# Mutating an antibody Fv against bacterial PhnA

The target was the bacterial protein PhnA, or possibly a single domain of it. The modelled binding site spanned several strands and their neighbouring loops, mixing acidic, basic and hydrophobic side chains.

Target sequence: MVVKDSNGNQLNDGDSVSVIKDLSPKGAPTIKRGTKVKIRLTDNEEEVEGKVNGSMMVLRVEFLKKL

Starting Fv: VH: QVQLQESGPGLVKPSETLSLTCTVSGGSVSSSRVYWGWIRQPPGKGLEWIGSIYSKGNPSYNPSLKSRVTISVDTSKNQFSLKMNSMTAADTAVYYCAREGDDGEDYSEALRLRYFVYWGQGTLVTVSS VL: QSALTQPPSVSGAPGQRVAISCTGSSANIGGGNYVHWYQQLPRTAPKLLIYGSNNRPSGVPDRFSGSQSGTSASLVITGLQPEDEADYFCQSYDRRERALVFGTGTKVTVL

In silico complex, binder last:
């Protein structure tokens, strides 16, 4: 399984990404554009997980840019 | 509104395989924004997550059960299924199917919080020793 | 097999306040994973009560509230009603196990 960021760059466990736009998740505070997240891959190639502002989030890769 | 209904045998012999099916109505099992799960509850005891499946991805399983569990989707019947091998008396429980998140709203931009909104009524499976 | 720890039971008279604790570890609640709560009335399926630590789904009375801090979470019921007599389960994600984990369950008795 290959997981790619919004620009098609491969993502791996432990990579750092930046959120490319403000995201307003249901039940959680807004995630501001530019927020940095250290990620781990999941069982879904369209998502990664990582800690955002102290809370564990599952983030869609289409909103992420590898740093 | 999404509704879930478990079906399958209520009695399984020791060492045999449990096969359960969850029929989904009011929504599509193939939705790219939702996960479908199986949870069980031994009589008088707590809830145990068995596994979940994303229709376009691989299933995820509770590590304690992973070696004997298979979860799959049948899009033609709008169903998802559980197979659990090598059943024992300890596997006697009510088995629930469930859907993670609300109708389509969990996906909108970023975040899945991994909670179960829609539950089937549950089906008791007894493993006779 | 991981589980979140809850007291086996709590009780209160109608109108009183009860609180249910849910204690985990750094791998789940302490790692920033949200806690969700379910109410299970006798002989019924669980029903989502609180999600994302402190959000109520439509139809859940505001006398139910949740919070979390550190490795623990709490469900508070104020103005306890007879229909609140049920089992309550917390749930989170355990990052070490890569698994959804439920609490051990708490029976609420209305005196």
């Amino acid at each position: 399984m290959v997981v790619k960021d919004s620009n098609g760059n491969q993502l791996n466990d432990g990579d750092s990404v930046s959120v490319i736009k403000d995201l307003s998740p249901k039940g959680a505070p807004t995630i501001k554009r530019g927020t940095k997240v250290k990620i781990r891959l999941t069982d879904n190639e369209e998502e990664v997980e990582g800690k955002v502002n102290g809370s564990m989030m599952v983030l869609r890769v289409e909103f992420l840019k590898k740093l | 509104q999404v509704q879930l209904q478990e079906s399958g045998p209520g009695l399984v012999k020791p060492s045999e395989t449990l096969s359960l099916t969850c029929t989904v109505s009011g929504g599509s099992v193939s939705s790219s924004r939702v996960y479908w799960g199986w949870i069980r509850q031994p009589p008088g005891k707590g809830l145990e997550w068995i596994g979940s499946i994303y229709s376009k991805g691989n299933p995820s399983y509770n590590p304690s059960l992973k070696s004997r569990v298979t979860i799959s989707v049948d899009t033609s019947k709008n169903q998802f299924s559980l197979k659990m091998n090598s059943m024992t008396a300890a596997d006697t429980a009510v088995y629930y199917c469930a859907r993670e998140g609300d109708d389509g709203e969990d996906y909108s931009e970023a975040l899945r919080l991994r909670y179960f909104v829609y539950w089937g009524q549950g089906t008791l499976v007894t493993v006779s020793s | 097999q991981s589980a979140l720890t809850q007291p086996p039971s709590v009780s209160g008279a109608p109108g009183q306040r009860v609180a249910i604790s849910c204690t985990g570890s750094s791998a789940n609640i302490g790692g920033g994973n949200y806690v969700h709560w379910y109410q299970q009335l006798p002989r019924t399926a669980p029903k989502l009560l609180i999600y994302g630590s402190n959000n109520r789904p439509s139809g859940v009375p505001d006398r139910f509230s949740g919070s979390q801090s550190g490795t623990s979470a709490s469900l508070v019921i104020t103005g306890l009603q007879p229909e609140d007599e049920a089992d309550y389960f917390c749930q989170s994600y355990d990052r070490r196990e890569r698994a959804l984990v439920f609490g051990t369950g708490t029976k609420v008795t209305v005196l």

Antibody residues carry the prefix H: (heavy chain) or L: (light chain), and unprefixed residues belong to PhnA. Numbering runs sequentially along each chain, without an antibody numbering scheme. All structures and effects on binding came from computational prediction, and none was measured. A script chose the mutations, and each trial was built on and compared with the working design, meaning the best design so far.

## 1. H:Y35K

H:Y35K was predicted to destabilize the complex severely. In CDR-H1, H:Tyr35 had hydrogen-bonded to Asn44 and Glu47, whereas the lysine variant could not be placed reliably on the target. A positive charge near acidic residues was apparently not enough to replace the tyrosine.

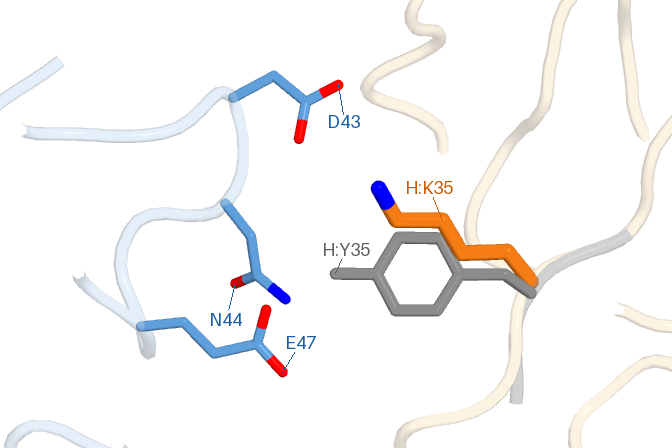
H:Y35K laid onto the earlier pose beside Asp43, Asn44 and Glu47, with the old side chain gray, the new one orange and target residues blue. The close-ups each come from a single predicted structure, whose polar contacts are dashed; the discussion ignores those that don't recur across predictions.

## 2. L:Y51H + L:R95I

The L:Y51H + L:R95I variant came out behind in the prediction. Framework residue L:Tyr51 had rested against Lys26, but histidine found no consistent partner. In CDR-L3, isoleucine kept the backbone hydrogen bond to Arg40 and the Met56 contact while giving up the Glu49 salt bridge. Either mutation could have been responsible.

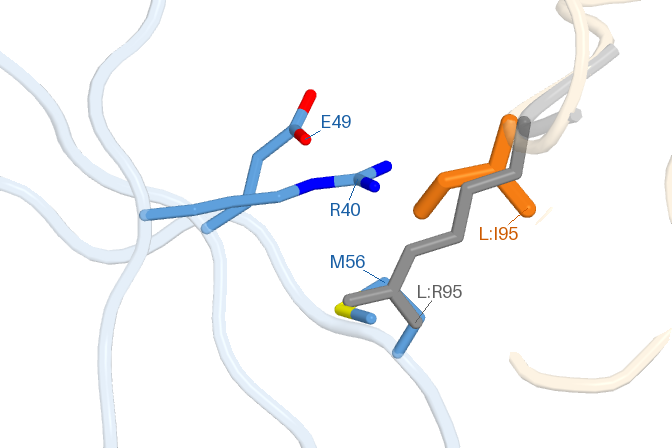
L:R95I with Arg40, Glu49 and Met56, the old binder laid onto the new pose.

## 3. H:Y35R + L:R95Y

Together, H:Y35R + L:R95Y were predicted to be neutral, and they were not kept. H:Arg35 replaced the tyrosine's hydrogen bonds with salt bridges to Asp43 and Glu47. L:Tyr95 still lay against Arg40 and Met56, losing the Glu49 salt bridge but also removing a positive charge beside Arg40. Gains and losses may have cancelled.

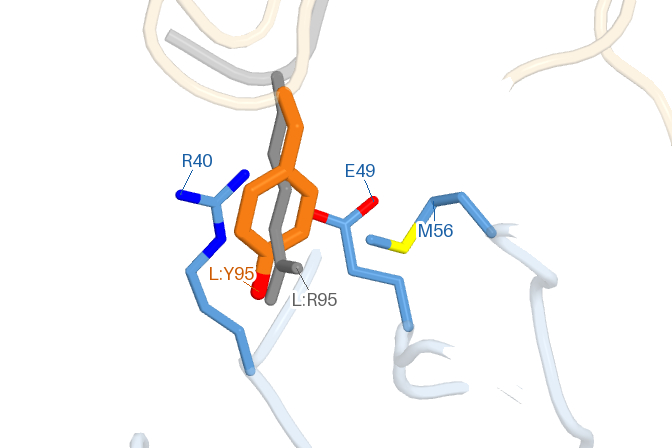
L:R95Y beside Arg40, Glu49 and Met56.

## 4. H:Y35R

With H:Y35R alone, the Fv was predicted to bind far more weakly. The tyrosine's bonds to Asn44 and Glu47 gave way to no dependable binding arrangement. Arginine had thus been tolerated only alongside L:R95Y, a dependence that the contacts did not explain.

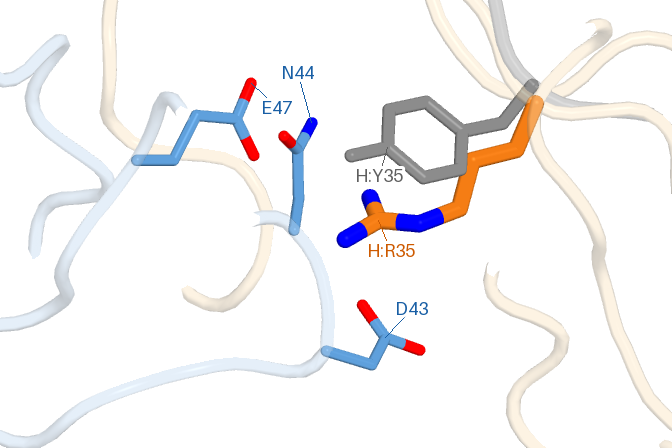
H:Y35R superimposed on the earlier pose, with Asp43, Asn44 and Glu47.

## 5. H:D102S + L:Y34I

H:D102S + L:Y34I was predicted to be strongly deleterious. H:Asp102 in CDR-H3 had formed a salt bridge with Lys26, and L:Tyr34 in CDR-L1 had covered Ser55 and Met57. The pair removed a charge and an aromatic ring at once, and the resulting model was too uncertain to show which loss mattered.

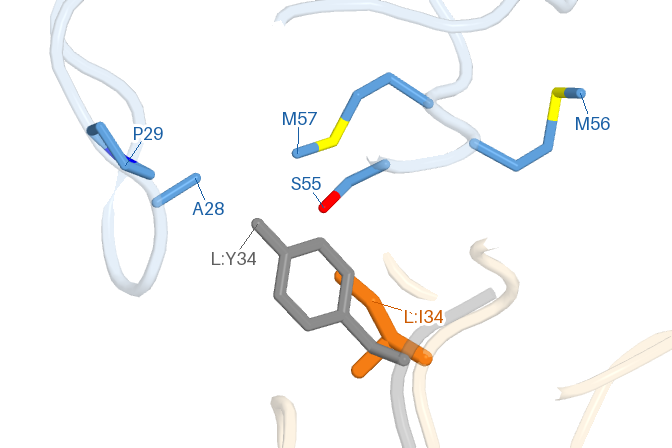
L:Y34I among Ala28, Pro29, Ser55, Met56 and Met57.

## 6. H:Y35F + H:L111D

The combination H:Y35F + H:L111D fell far behind in the prediction and yielded no trustworthy pose. Phenylalanine lacked the hydroxyl needed for the side-chain bonds to Asn44 and Glu47. In CDR-H3, aspartate put a charge where H:Leu111 had touched the nonpolar Pro25 and Met57. Burying that charge would probably be costly, although neither mutation was tested alone.

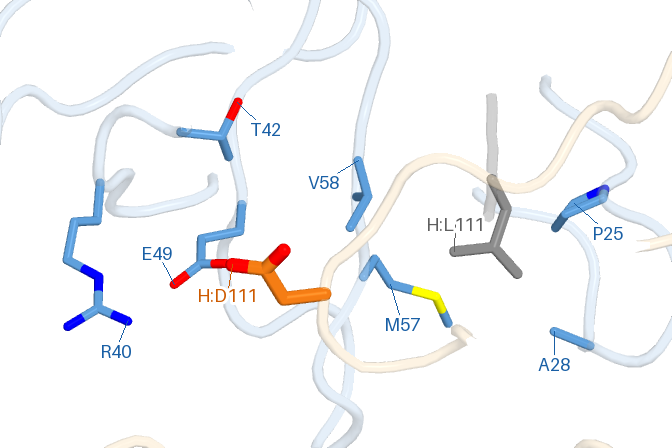
H:L111D laid onto the earlier pose, with target residues including Pro25, Ala28, Met57 and Val58.

## 7. H:S60D + H:E109Q

Weaker binding was predicted for H:S60D + H:E109Q. H:Ser60 in CDR-H2 had only grazed Asp43, and aspartate there brought like charges together. In CDR-H3, glutamine lost the salt bridge from H:Glu109 to Lys21 and its hydrogen bond to the Ser24 backbone. Both changes looked electrostatically unfavorable, and the light chain also lost some contact with Arg40.

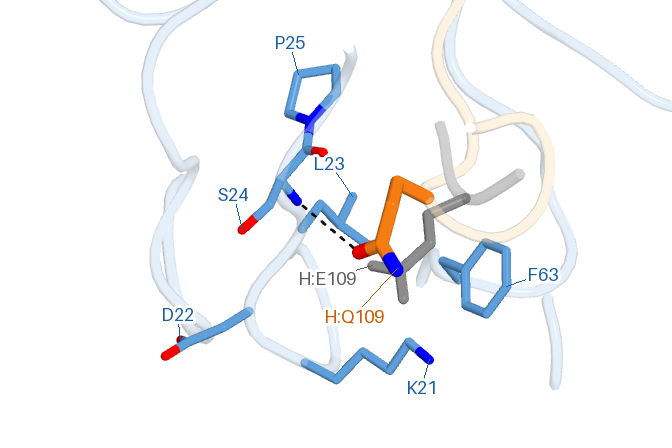
H:E109Q with the stretch from Lys21 to Pro25, and Phe63.

## 8. H:Y54W + H:D102M

H:Y54W + H:D102M was predicted to destabilize the complex. In CDR-H2, tryptophan lay against Asn44 and Glu46 without the hydrogen bond that H:Tyr54 had made to Glu46. H:Met102 offered no lasting contact in place of the Lys26 salt bridge. Added packing around Glu47 and Glu49 apparently did not repay these polar losses.

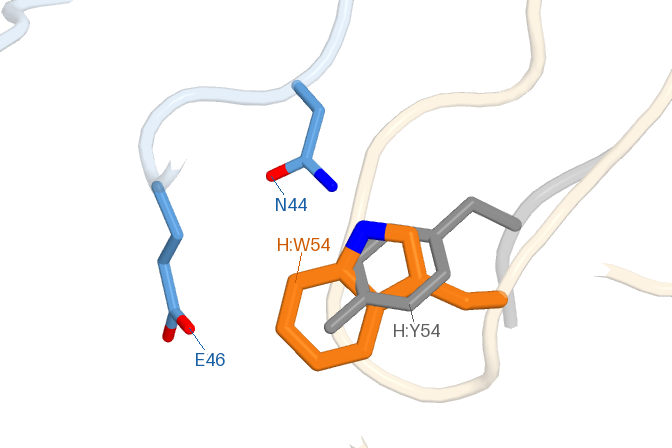
H:Y54W next to Asn44 and Glu46.

## 9. H:Y35N + L:R98Y

An Fv carrying H:Y35N + L:R98Y was predicted to bind much more weakly, and its position on the target was unresolved. Asparagine may have been too short to bridge Asn44 and Glu47 as tyrosine had. L:Arg98 in CDR-L3 had leaned on Arg40 and hydrogen-bonded to the Leu41 backbone, so its replacement could also have contributed.

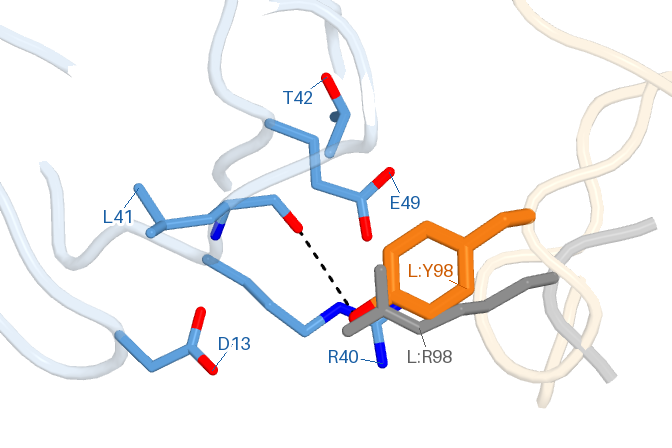
L:R98Y with Asp13, Arg40, Leu41, Thr42 and Glu49.

## 10. H:L111V

H:L111V was predicted to stabilize the complex greatly, and the variant became the working design. Leucine had contacted Pro25 and Met57, and valine kept these while also reaching Leu23, Ile31 and Leu59. Nearby, H:Arg114 gained contact with Val58. That a smaller residue touched more of the target suggested that its compact, β-branched shape let CDR-H3 settle closer into the hydrophobic patch.

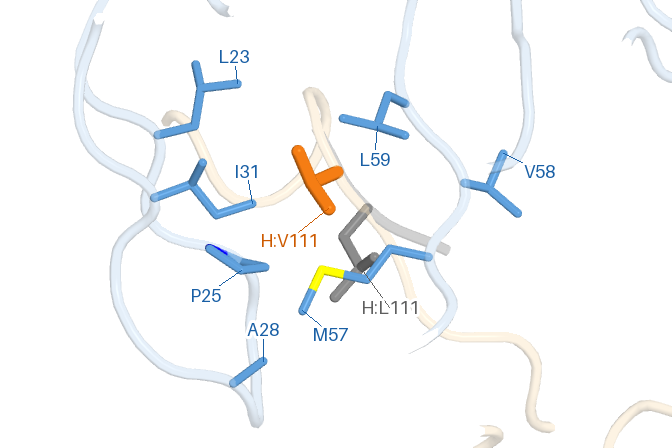
H:L111V amid Leu23, Pro25, Ile31, Met57, Leu59 and their neighbours.

## 11. H:N58I + L:Y34F

The H:N58I + L:Y34F variant came out ahead in the prediction, and both mutations were carried forward. In CDR-H2, H:Asn58 had only skimmed Met1 and Asp43, whereas isoleucine sat against Asp43 and Asn44. Nearby H:Lys56 gained a salt bridge to Glu46.

L:Phe34 gave up a hydrogen bond to Ser55 but still touched that residue and Ala28, and added Met57. Better packing at either position could have explained the gain, which came even though H:Val111 lost touch with Leu23 and Ile31.

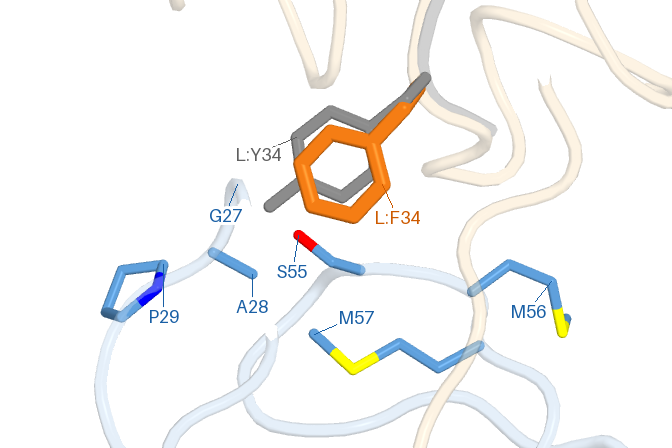
L:Y34F with Gly27 to Pro29 and Ser55 to Met57.

## 12. H:D106G + L:N55S

H:D106G + L:N55S was predicted to be beneficial and joined the working design. Neither H:Asp106 nor its replacement in CDR-H3 engaged the target steadily. In CDR-L2, serine lost the hydrogen bond from L:Asn55 to the Gly27 backbone, but L:Ser53 formed a backbone-to-backbone bond with Gly27 instead, and H:Leu113 reached Met57. The benefit was probably indirect, with smaller residues allowing the loops to adjust.

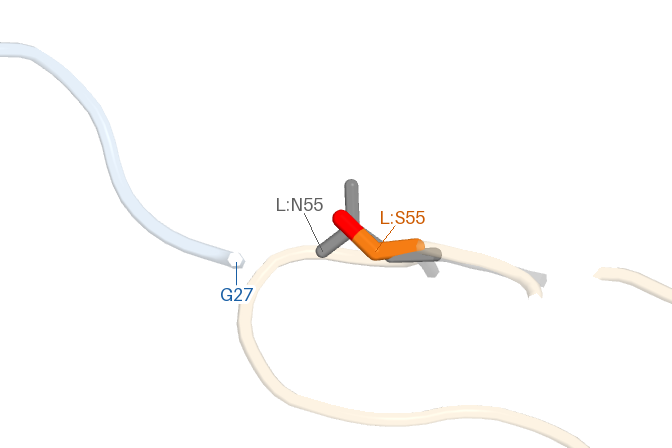
L:N55S beside Gly27.

## 13. H:Y107E + L:G31V

The prediction placed H:Y107E + L:G31V behind the working design. H:Glu107 met Leu23, where tyrosine had had no regular partner. L:Val31 turned glycine's marginal contacts into packing with Met56 and a backbone hydrogen bond to Lys51. However, H:Tyr35 lost its packing with Glu47, and H:Tyr54 lost its packing with Glu46 and a hydrogen bond to Arg60. The new contacts may have come at the expense of more valuable ones.

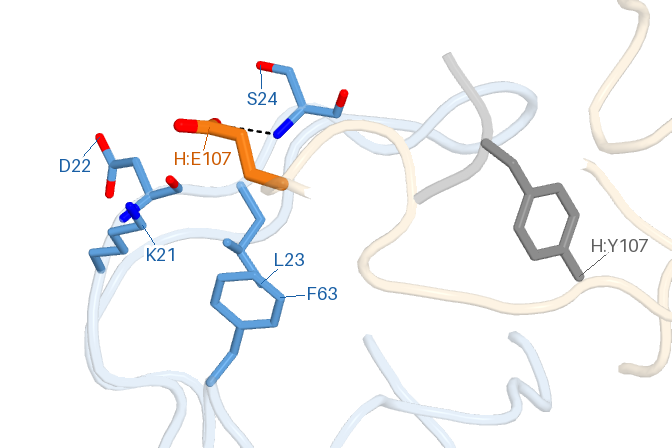
H:Y107E with Lys21 to Ser24 and Phe63, the old binder laid onto the new pose.

## 14. H:S55R

Much weaker binding was predicted for H:S55R. The serine in CDR-H2 had made no sustained target contact, and arginine merely brushed Glu46. Meanwhile, H:Tyr54 lost its bond to Arg60, H:Lys56 its packing with Glu46, and H:Leu113 its contact with Met57. A bulky cation beside H:Lys56 may have disturbed the way the loop sat.

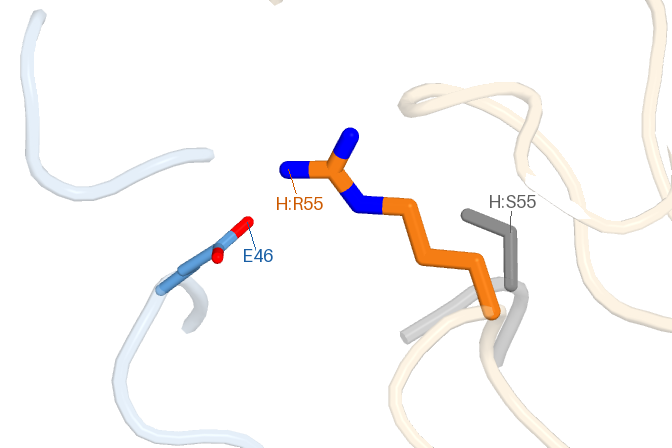
H:S55R near Glu46.

## 15. H:R33Y + L:R95F

H:R33Y + L:R95F came out about level in the prediction and was not adopted. In CDR-H1, tyrosine traded the Glu62 salt bridge for a hydrogen bond to Arg60. L:Phe95 kept the backbone bond to Arg40 but lost the arginine's packing and its Glu49 salt bridge. Each original arginine had sat close to a target arginine, so reduced repulsion may have offset the losses.

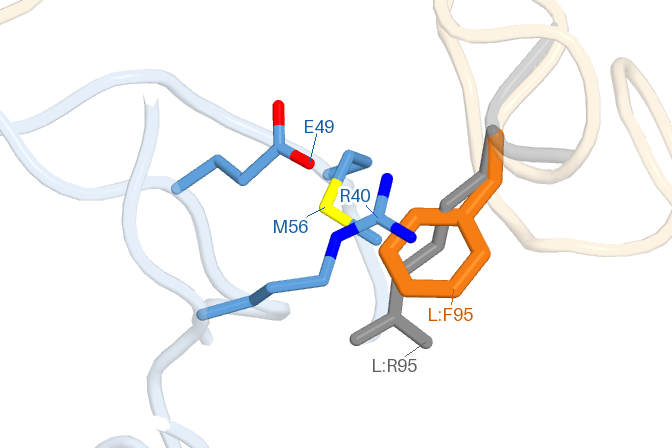
L:R95F in the double mutant, with Arg40, Glu49 and Met56.

## 16. L:R95F

On its own, L:R95F was predicted to be neutral, leaving the working design unchanged. Again the side-chain contacts with Arg40, Glu49 and Met56 disappeared while the backbone bond to Arg40 survived, as it had with isoleucine and tyrosine. The arginine side chain therefore seemed to contribute little overall.

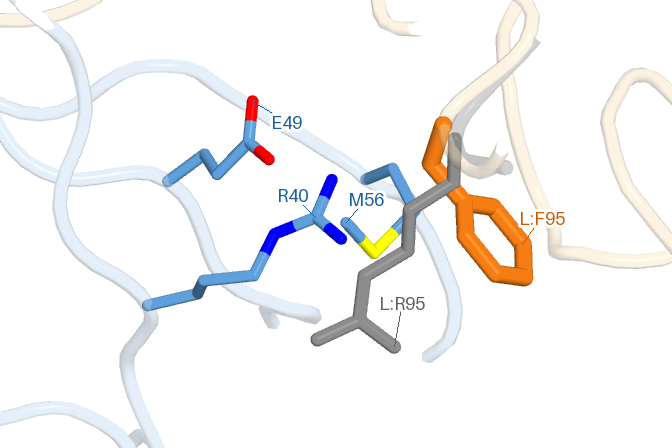
L:R95F as a single mutation, with Arg40, Glu49 and Met56.

## 17. H:R33Y

The H:R33Y variant was predicted to bind about as tightly as the working design and was not retained. Tyrosine again hydrogen-bonded to Arg60, while the Glu62 salt bridge and the bond from H:Tyr54 to Arg60 were lost. This appeared to be an even exchange, so neither mutation in trial 15 seemed to have masked an effect of the other.

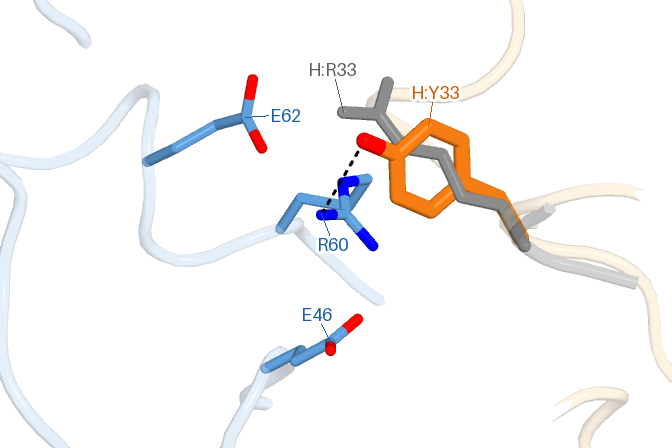
H:R33Y with Glu46, Arg60 and Glu62.

## The final design

The best design came from trial 12 and carried H:N58I + H:D106G + H:L111V + L:Y34F + L:N55S. It was predicted to bind far more tightly than the starting Fv, with a confidently modelled interface.

Final Fv: VH: QVQLQESGPGLVKPSETLSLTCTVSGGSVSSSRVYWGWIRQPPGKGLEWIGSIYSKGIPSYNPSLKSRVTISVDTSKNQFSLKMNSMTAADTAVYYCAREGDDGEGYSEAVRLRYFVYWGQGTLVTVSS VL: QSALTQPPSVSGAPGQRVAISCTGSSANIGGGNFVHWYQQLPRTAPKLLIYGSNSRPSGVPDRFSGSQSGTSASLVITGLQPEDEADYFCQSYDRRERALVFGTGTKVTVL

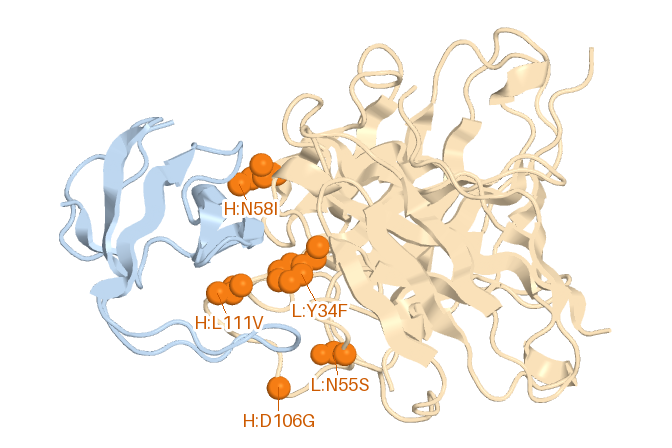
The whole final complex, with PhnA pale blue, the Fv pale orange and side chains that differ from the start as orange spheres.

## What PhnA wants from a binder

The predictions favored a compact hydrophobic residue against Pro25 and Met57, and H:Val111 was the only gain traced to a single mutation. Around it, H:Ala110 and H:Arg112 made backbone bonds to Arg60 and Val58, while H:Arg112 and H:Arg114 paired with Glu47 and Glu49, although these binder positions were never varied.

Near Asn44, Glu46 and Glu47, the predictions favored keeping the hydrogen-bonding aromatics H:Tyr35 and, on thinner evidence, H:Tyr54. Nonpolar H:Ile58 with L:Phe34, and small H:Gly106 with L:Ser55, were favored as pairs. H:Arg33 and L:Arg95, each beside a target arginine, accepted an aromatic replacement with little predicted change.

The clearest things to avoid were a lone substitution of lysine or arginine for H:Tyr35 and an arginine in place of H:Ser55. Paired mutations also argued against putting charge in the hydrophobic patch, placing an acid beside Asp43, or removing the acids that initially paired with Lys21 and Lys26. Additional contacts did not guarantee a predicted gain, particularly when established ones were lost elsewhere.